The target is pyridoxamine 5'-phosphate oxidase from Bacillota, possibly a single domain of it.

Target sequence: MEKLNYFEAEKEVIDSISKNKLMVLATSFENRVTARTMSIINKGITIFFQTDKNFIKYQQIERNPNVALCIENIQIEGIAKIKGHPYENSFFTDTFKIKHKGSYENYSHLTDEIVIEVEPHFITFWKYNETDRKPYRDFINVRERKAYREYYLKTI

Starting minibinder: SEEAEEYIAVLDAFLNEANQLDPDDPEFYERYLEDSLDDARVLFELIYEGLSEEDQARITAGYAEFVEEMRQKLREFLEAQAKKKS

Predicted complex (target, then binder):
């Protein structure tokens, strides 16, 4: 594996996360695992969404904060943190109402709506090299601030 | 537009099925309510930006009404479940 500059690798994955409106969220408690698509925003590597505190996904997070998020070529392991109502967080409201206008208008005012913040600790991100079309995978260890790249096929 | 009308029809179908389900099958009933809310949101996200402003307003209003009814059903269900455990 090739060592990468962490900040450049992090920037690339942040740019890729920012292009997505939706990610699948997996939550669990004991032997029950559930997953569904969430409307997401991000600030740097940190991911946010809102949910109803009466939902299964919220109850699972409350009991087990370990979650996964994924979409296509991005896979995230992280810790979910329960925050306050959407209106208590100006970054959330300002960003969410632009990226998810309809969901903001219909949900963010509701009393039971709660913001969830996901702090990633490990990310896998893959794509094709633009020049030679070879596939590669980046491994981003957020906690240790280390990044590595693996090519599936060796070059000459 | 056809997409806006189809979206409203999907919401009506979800609500109609929720009204016919037996809340005494609690695992399925609860999951159906939450999954229907999540699926309605995802479909909204997929079609909203491609619609006219008029159709955006229509599906926003229809979606708000659907959310209110489905969340009320969920609250009533959870209250009933809490009474059974007491």
């Amino acid at each position: 594996m090739e060592k990468l500059n962490y900040f450049e690798a992090e920037k690339e994955v942040i740019d890729s996360i920012s292009k997505n409106k939706l990610m699948v969220l997996a939550t669990s408690f004991e032997n029950r695992v559930t997953a569904r698509t969430m409307s997401i925003i991000n600030k740097g590597i940190t991911i946010f969404f809102q949910t109803d505190k009466n939902f299964i996904k919220y109850q699972q997070i409350e009991r087990n904060p370990n979650v996964a998020l994924c979409i296509e070529n991005i896979q995230i392991e992280g810790i979910a943190k329960i925050k306050g109502h959407p209106y208590e967080n100006s970054f959330f409201t300002d960003t969410f109402k632009i990226k998810h206008k309809g969901s903001y208008e219909n949900y963010s005012h509701l009393t039971d709506e709660i913001v969830i913040e996901v702090e990633p600790h490990f990310i896998t991100f893959w794509k094709y090299n633009e020049t030679d079309r070879k596939p590669y995978r980046d491994f981003i260890n957020v906690r240790e601030r280390k990044a590595y790249r693996e090519y599936y096929l060796k070059t000459i | 537009s056809e997409e806006a009308e189809e979206y409203i029809a999907v919401l009506d179908a979800f609500l109609n099925e929720a009204n016919q389900l037996d809340p005494d099958d609690p695992e399925f009933y609860e999951r159906y309510l939450e999954d229907s809310l999540d699926d309605a949101r995802v479909l909204f996200e997929l079609i909203y930006e491609g619609l006219s402003e008029e159709d955006q307003a229509r599906i926003t209003a229809g979606y708000a009404e659907f959310v209110e009814e489905m969340r009320q059903k969920l609250r009533e269900f959870l209250e009933a479940q809490a009474k059974k455990k007491s």

None of these binders has been made or tested, so every structure and outcome is a prediction.

## Variant 1

Q: What do Y48F in binder helix 2, and T60S and A64Q in helix 3, achieve?

A: Predicted binding is stronger, making this the incumbent. Y48 only grazed target K101, whereas F48 rests against target G102. S60 loses threonine's backbone hydrogen bond to target N106, but the longer, polar Q64 bonds to that residue. Credit cannot be divided among the swaps.

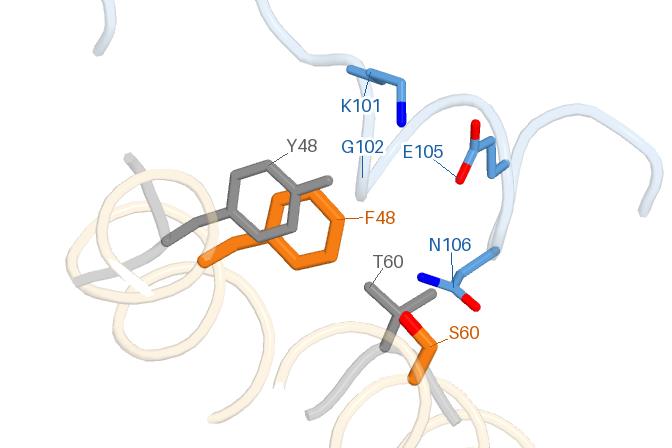
Y48F and T60S near target K101, G102 and N106, with old side chains gray, new ones orange and target residues blue. These views use one predicted model apiece and draw its polar contacts as dashes; the discussion ignores those that don't recur across predictions.

## Variant 2

Q: How do V67W and L78S fare in helix 3?

A: They rank worse and are dropped. The bulky W67 trades target Y107 for L110, and the small S78 loses leucine's contact with target N54. Binder R41 also loses hydrogen bonds to target T37 and S39, despite gaining a salt bridge to E113.

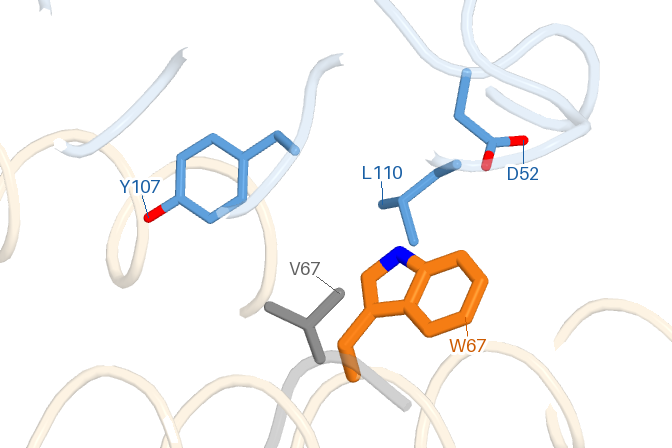
V67W beside target D52, Y107 and L110.

## Variant 3

Q: What about F44L and E45F in helix 2, with L74M in helix 3?

A: Predicted binding is about the same, so the incumbent stays. F45 gives up glutamate's salt bridge to target K21 and hydrogen bonds to S39, H100 and S103, but lies against K21, L22 and H100. L44 moves from target G102 to N106 and Y107, while M74 loosens from target N54 and F55. New packing may offset the lost polar bonds.

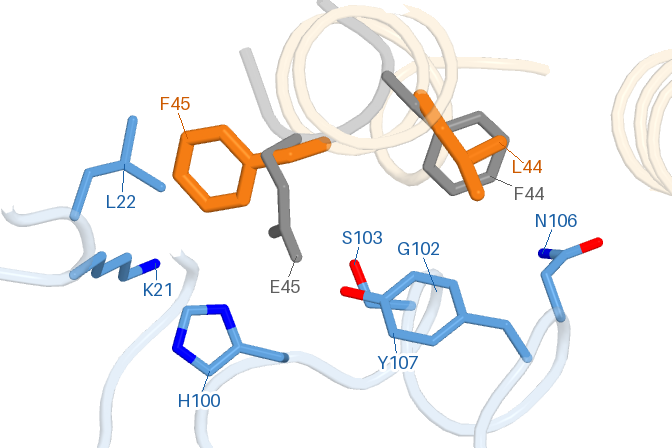
E45F and F44L among target K21, L22, H100, N106 and Y107.

## Variant 4

Q: And the neighboring swaps F44R, E45Q and L46V?

A: By the model, this variant is far less likely to bind, and it has no reliable placement. A charged side chain replaces the ring against target G102, position 45 loses its charge beside target K21, and a marginal contact with target L22 is altered. Since E45F was tolerated, that lost charge seems an incomplete explanation.

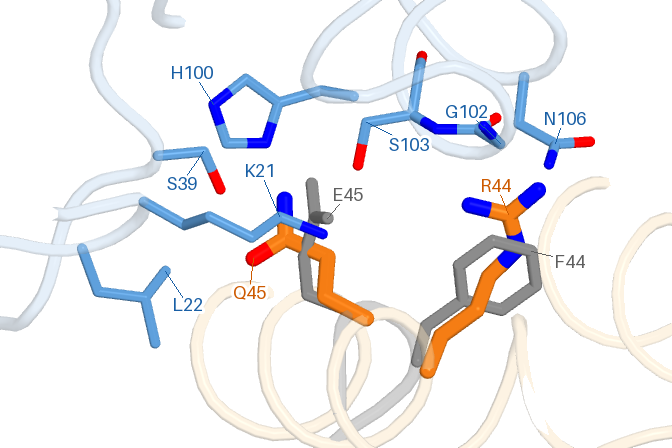
E45Q and F44R laid onto the earlier design's pose, near target K21, H100 and G102.

## Variant 5

Q: What follows from D38G in helix 2, with R71N and R75G in helix 3?

A: The design ranks far worse, and the model cannot dock it convincingly. The old side chains all formed salt bridges: D38 to target K57, R71 to target D52 and E113, and R75 to target D112. Glycines may also destabilize the helices.

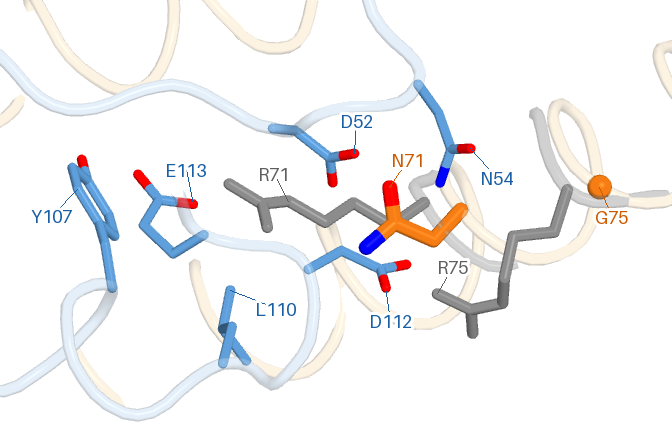
R71N and R75G near target D52, D112 and E113.

## Variant 6

Q: How does R41Q in helix 2 do alongside A61K in helix 3?

A: The modelled interaction gets weaker. Q41 still leans on target Y107 but lacks arginine's hydrogen bonds to the target's T37 backbone and S39. Position 61 makes no lasting contact either way, so the shorter, neutral Q41 is the likelier cause.

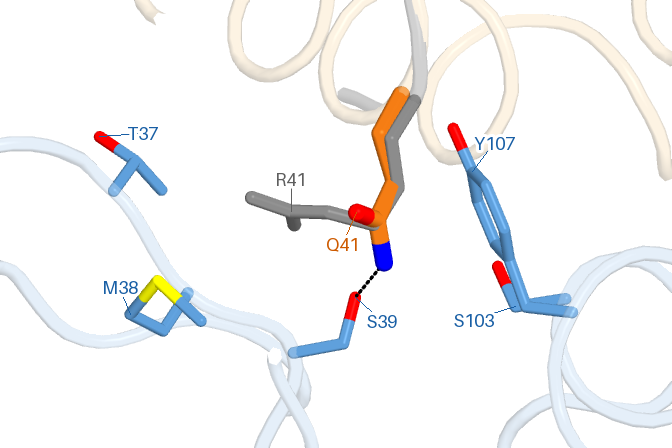
R41Q beside target T37, S39 and Y107.

## Variant 7

Q: What happens with D38Q and S60T?

A: Predicted binding is much weaker, with no dependable pose. T60 merely restores the starting residue near target N106. Suspicion therefore falls on Q38, which cannot reproduce the salt bridge to target K57 that aspartate made while resting on target R36.

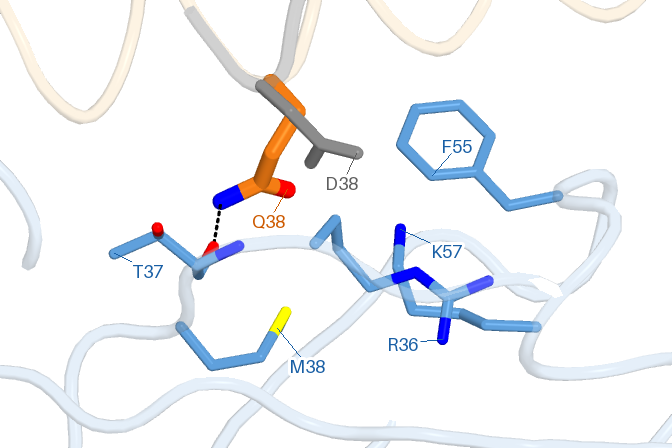
D38Q near target R36 and K57.

## Variant 8

Q: Where do R31I, E34S and F44W, all in helix 2, leave the design?

A: It ranks far worse. E34 packed against target F55 and I56, hydrogen-bonded to the I56 and K57 backbone, and paired with K57's charge; S34 only brushes target N54. I31 removes a like charge near target R32, and W44 spreads from target G102 across S103, N106 and Y107, but these apparently cannot compensate.

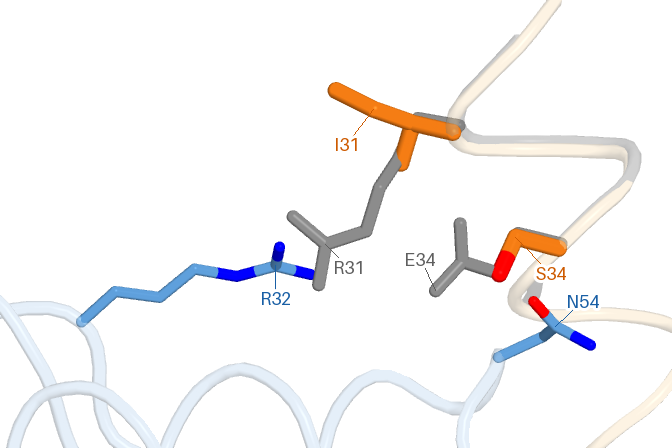
E34S and R31I near target R32 and N54, with the old binder laid onto the new pose.

## Variant 9

Q: What comes of pairing R41M with L78Y?

A: The modelled interaction gets much weaker, although Y78 adds a hydrogen bond to the backbone of target N54. Like glutamine, methionine at 41 keeps contact with target Y107 but loses the bonds to T37 and S39, suggesting that arginine's charged tip matters.

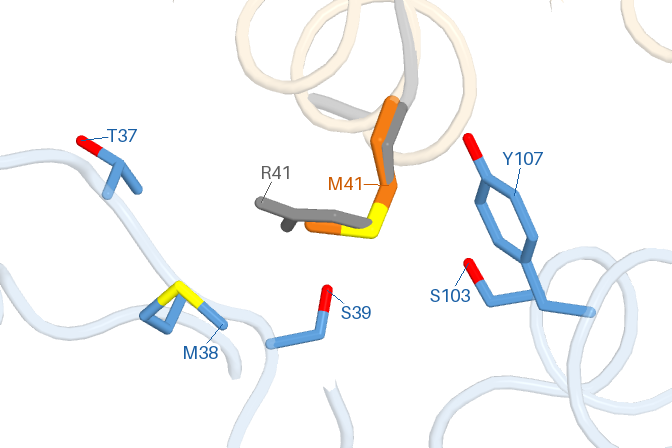
R41M beside target T37, S39 and Y107.

## Variant 10

Q: How about D38F and V42Q in helix 2?

A: The model finds binding far less likely and settles on no trustworthy pose. A hydrophobic ring replaces the acid beside target R36 and K57, plausibly a poor match, while a longer, polar side chain replaces the valine against target T37.

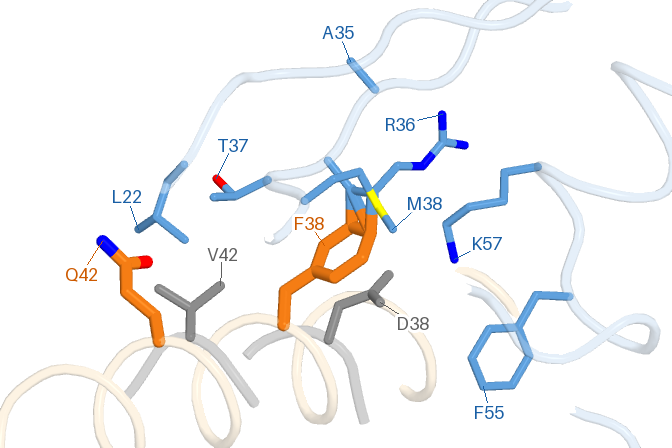
D38F and V42Q near target R36, T37 and K57.

## Variant 11

Q: What is the effect of E34K, E45I and R71W?

A: The variant ranks far worse, its placement uncertain. K34 puts a positive charge where glutamate paired with target K57. I45 cannot form salt bridges with target K21, nor W71 with target D52 and E113. Any of these could contribute.

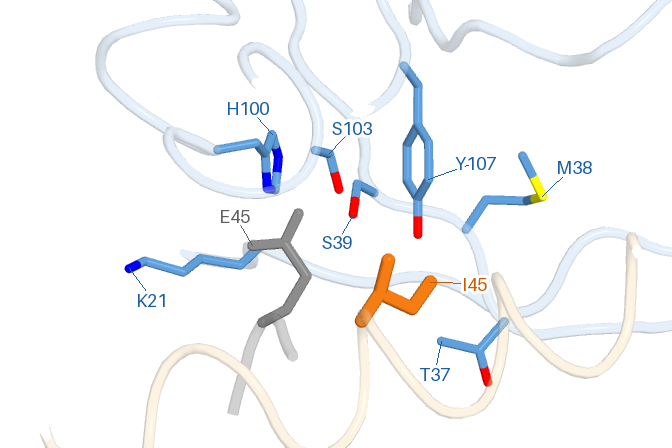
E45I near target K21, S39, H100 and S103.

## Variant 12

Q: And E34Q together with L46F?

A: Predicted binding is far weaker, again without a credible pose. Glutamine keeps glutamate's shape but not its charge for target K57. Phenylalanine adds bulk where leucine scarcely reached target L22, so charge may not be the whole story.

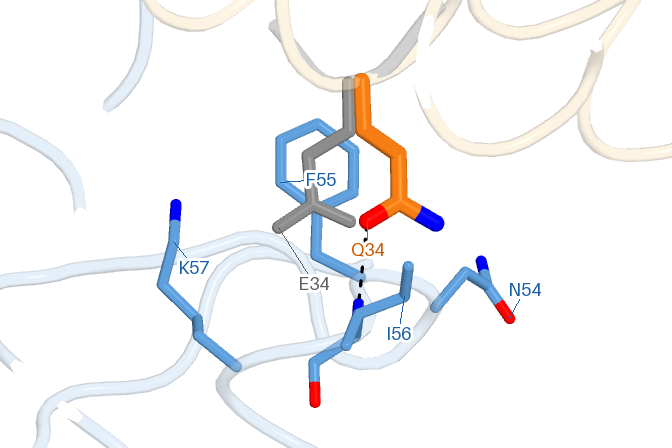
E34Q beside target F55, I56 and K57.

## Variant 13

Q: What do E27R and E49D do in helix 2?

A: The modelled interaction gets stronger, and this becomes the incumbent. E49 hardly met target K101, but the shorter D49 forms a salt bridge with target K21, the likelier benefit. R27, previously out of contact, lies against target R32 despite their like charges. Binder S60 also gains a hydrogen bond to target N106.

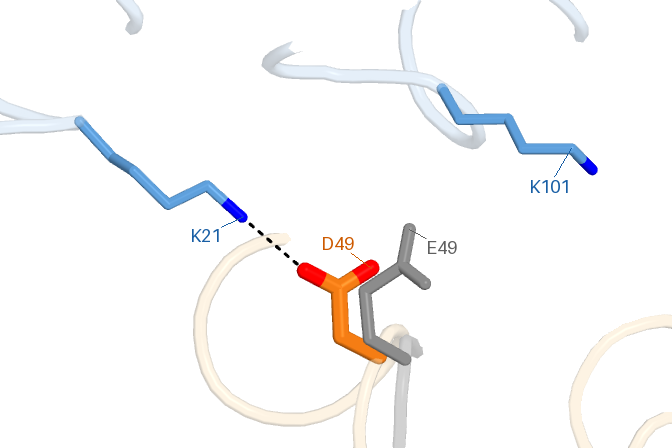
E49D near target K21 and K101.

## Variant 14

Q: How do F48Y and V67I compare?

A: They rank about level and are not kept. Either ring at 48 covers target G102. I67 reaches target Y107 where valine only skimmed L110, but binder S60 and Q64 lose contacts with target N106, perhaps cancelling that gain.

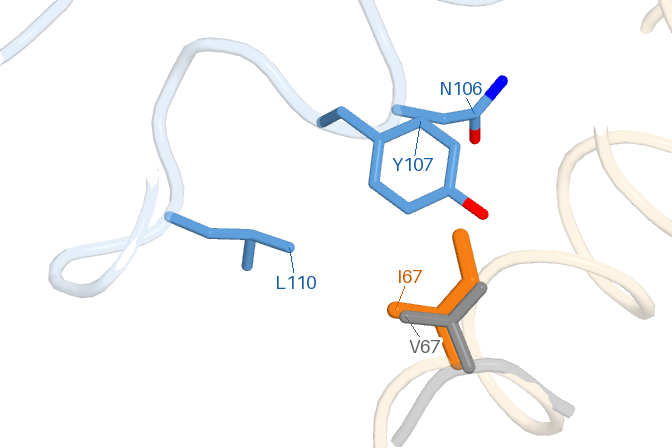
V67I beside target N106, Y107 and L110.

## Variant 15

Q: What results from R31E and L37Q in helix 2?

A: By the model, this variant is more likely to bind, and it takes over as incumbent. E31 turns a like-charge encounter with target R32 into a salt bridge, a plausible source of the gain. Q37 packs against target F55 as leucine did. Elsewhere, binder R27 leaves target R32, and binder R41 loses its bond to target T37 while pairing with E113.

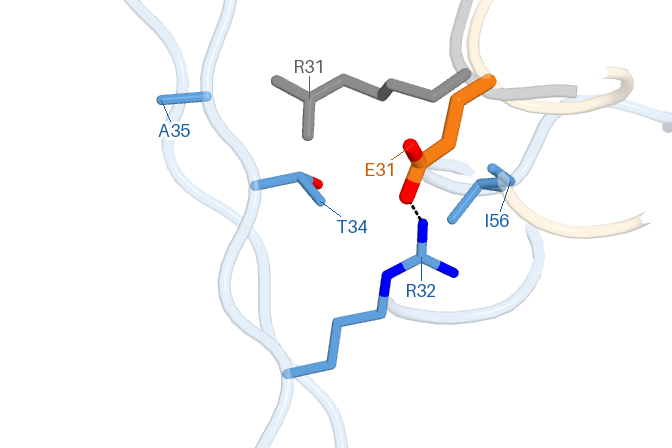
R31E near target R32 and T34.

## Variant 16

Q: What happens when R41E accompanies V67I?

A: Predicted binding is much weaker, and no reliable pose emerges. R41 bonded with target Y107 and paired with target E113, which glutamate should repel. I67, replacing the valine against target L110, was tolerated in variant 14, so the charge reversal is the likelier cause.

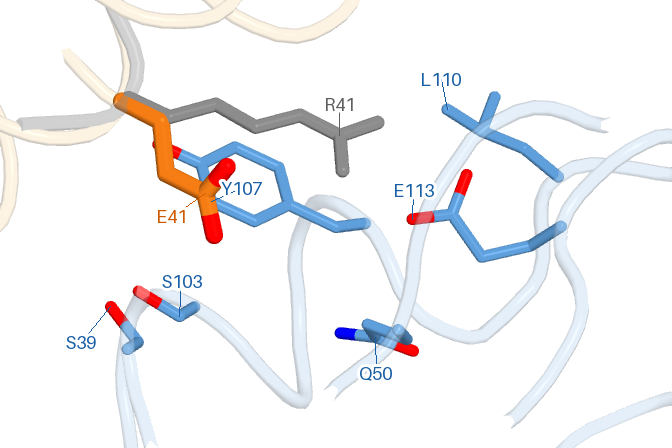
R41E laid onto the earlier design's pose, near target Y107 and E113.

## Variant 17

Q: How do Y63H and Q64A fare in helix 3?

A: They rank worse, so the incumbent stands. H63 preserves packing against target N106 and Y107 and hydrogen-bonds to Y107. Alanine, however, cannot make Q64's hydrogen bonds to target N106 and H109, which probably explains the decline.

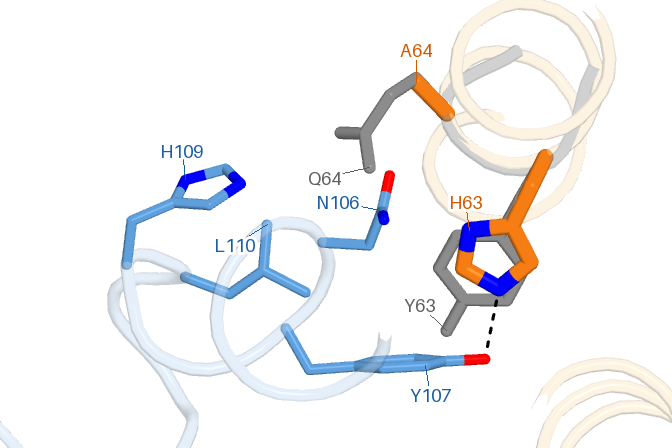
Y63H and Q64A near target N106, Y107 and H109.

## What the predictions favor

The best design is variant 15, carrying E27R, R31E, L37Q, Y48F, E49D, T60S and A64Q. It ranks far better than the start, and its interface is confidently predicted.

Final sequence: SEEAEEYIAVLDAFLNEANQLDPDDPRFYEEYLEDSQDDARVLFELIFDGLSEEDQARISAGYQEFVEEMRQKLREFLEAQAKKKS

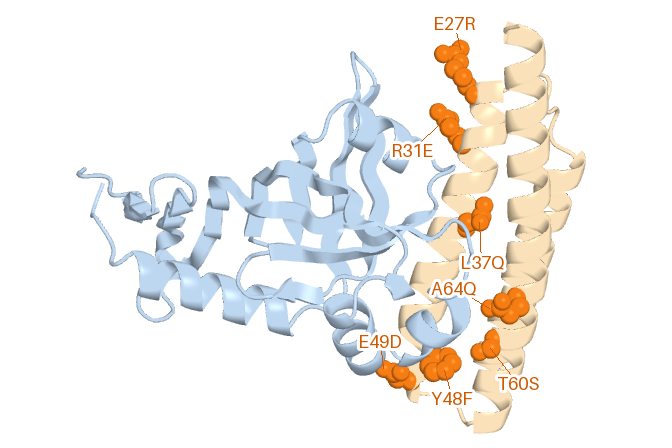
The final complex, with the target pale blue, the binder pale orange and side chains that differ from the start as orange spheres.

On binder helix 2, the predictions favor acids facing the target's basic residues: E31 for R32, E34 and D38 for K57, and E45 and D49 for K21. Position 45 also accepted phenylalanine in one combination. Position 41 favors arginine, long enough to lie along target Y107 and pair with E113. Rings at 44 and 48 suit the surface around target G102.

On helix 3, polar S60 and Q64 hydrogen-bond to target N106, with Q64 also reaching H109. Binder Y63 packs against target N106 and Y107, V67 and R71 against L110, and L74 and L78 around N54.

The predictions argue against removing the acid at 34 or 38, replacing R41 or R71, or trimming Q64 to alanine. Because swaps always came in groups, these preferences remain inferences, best supported at positions 34, 38 and 41.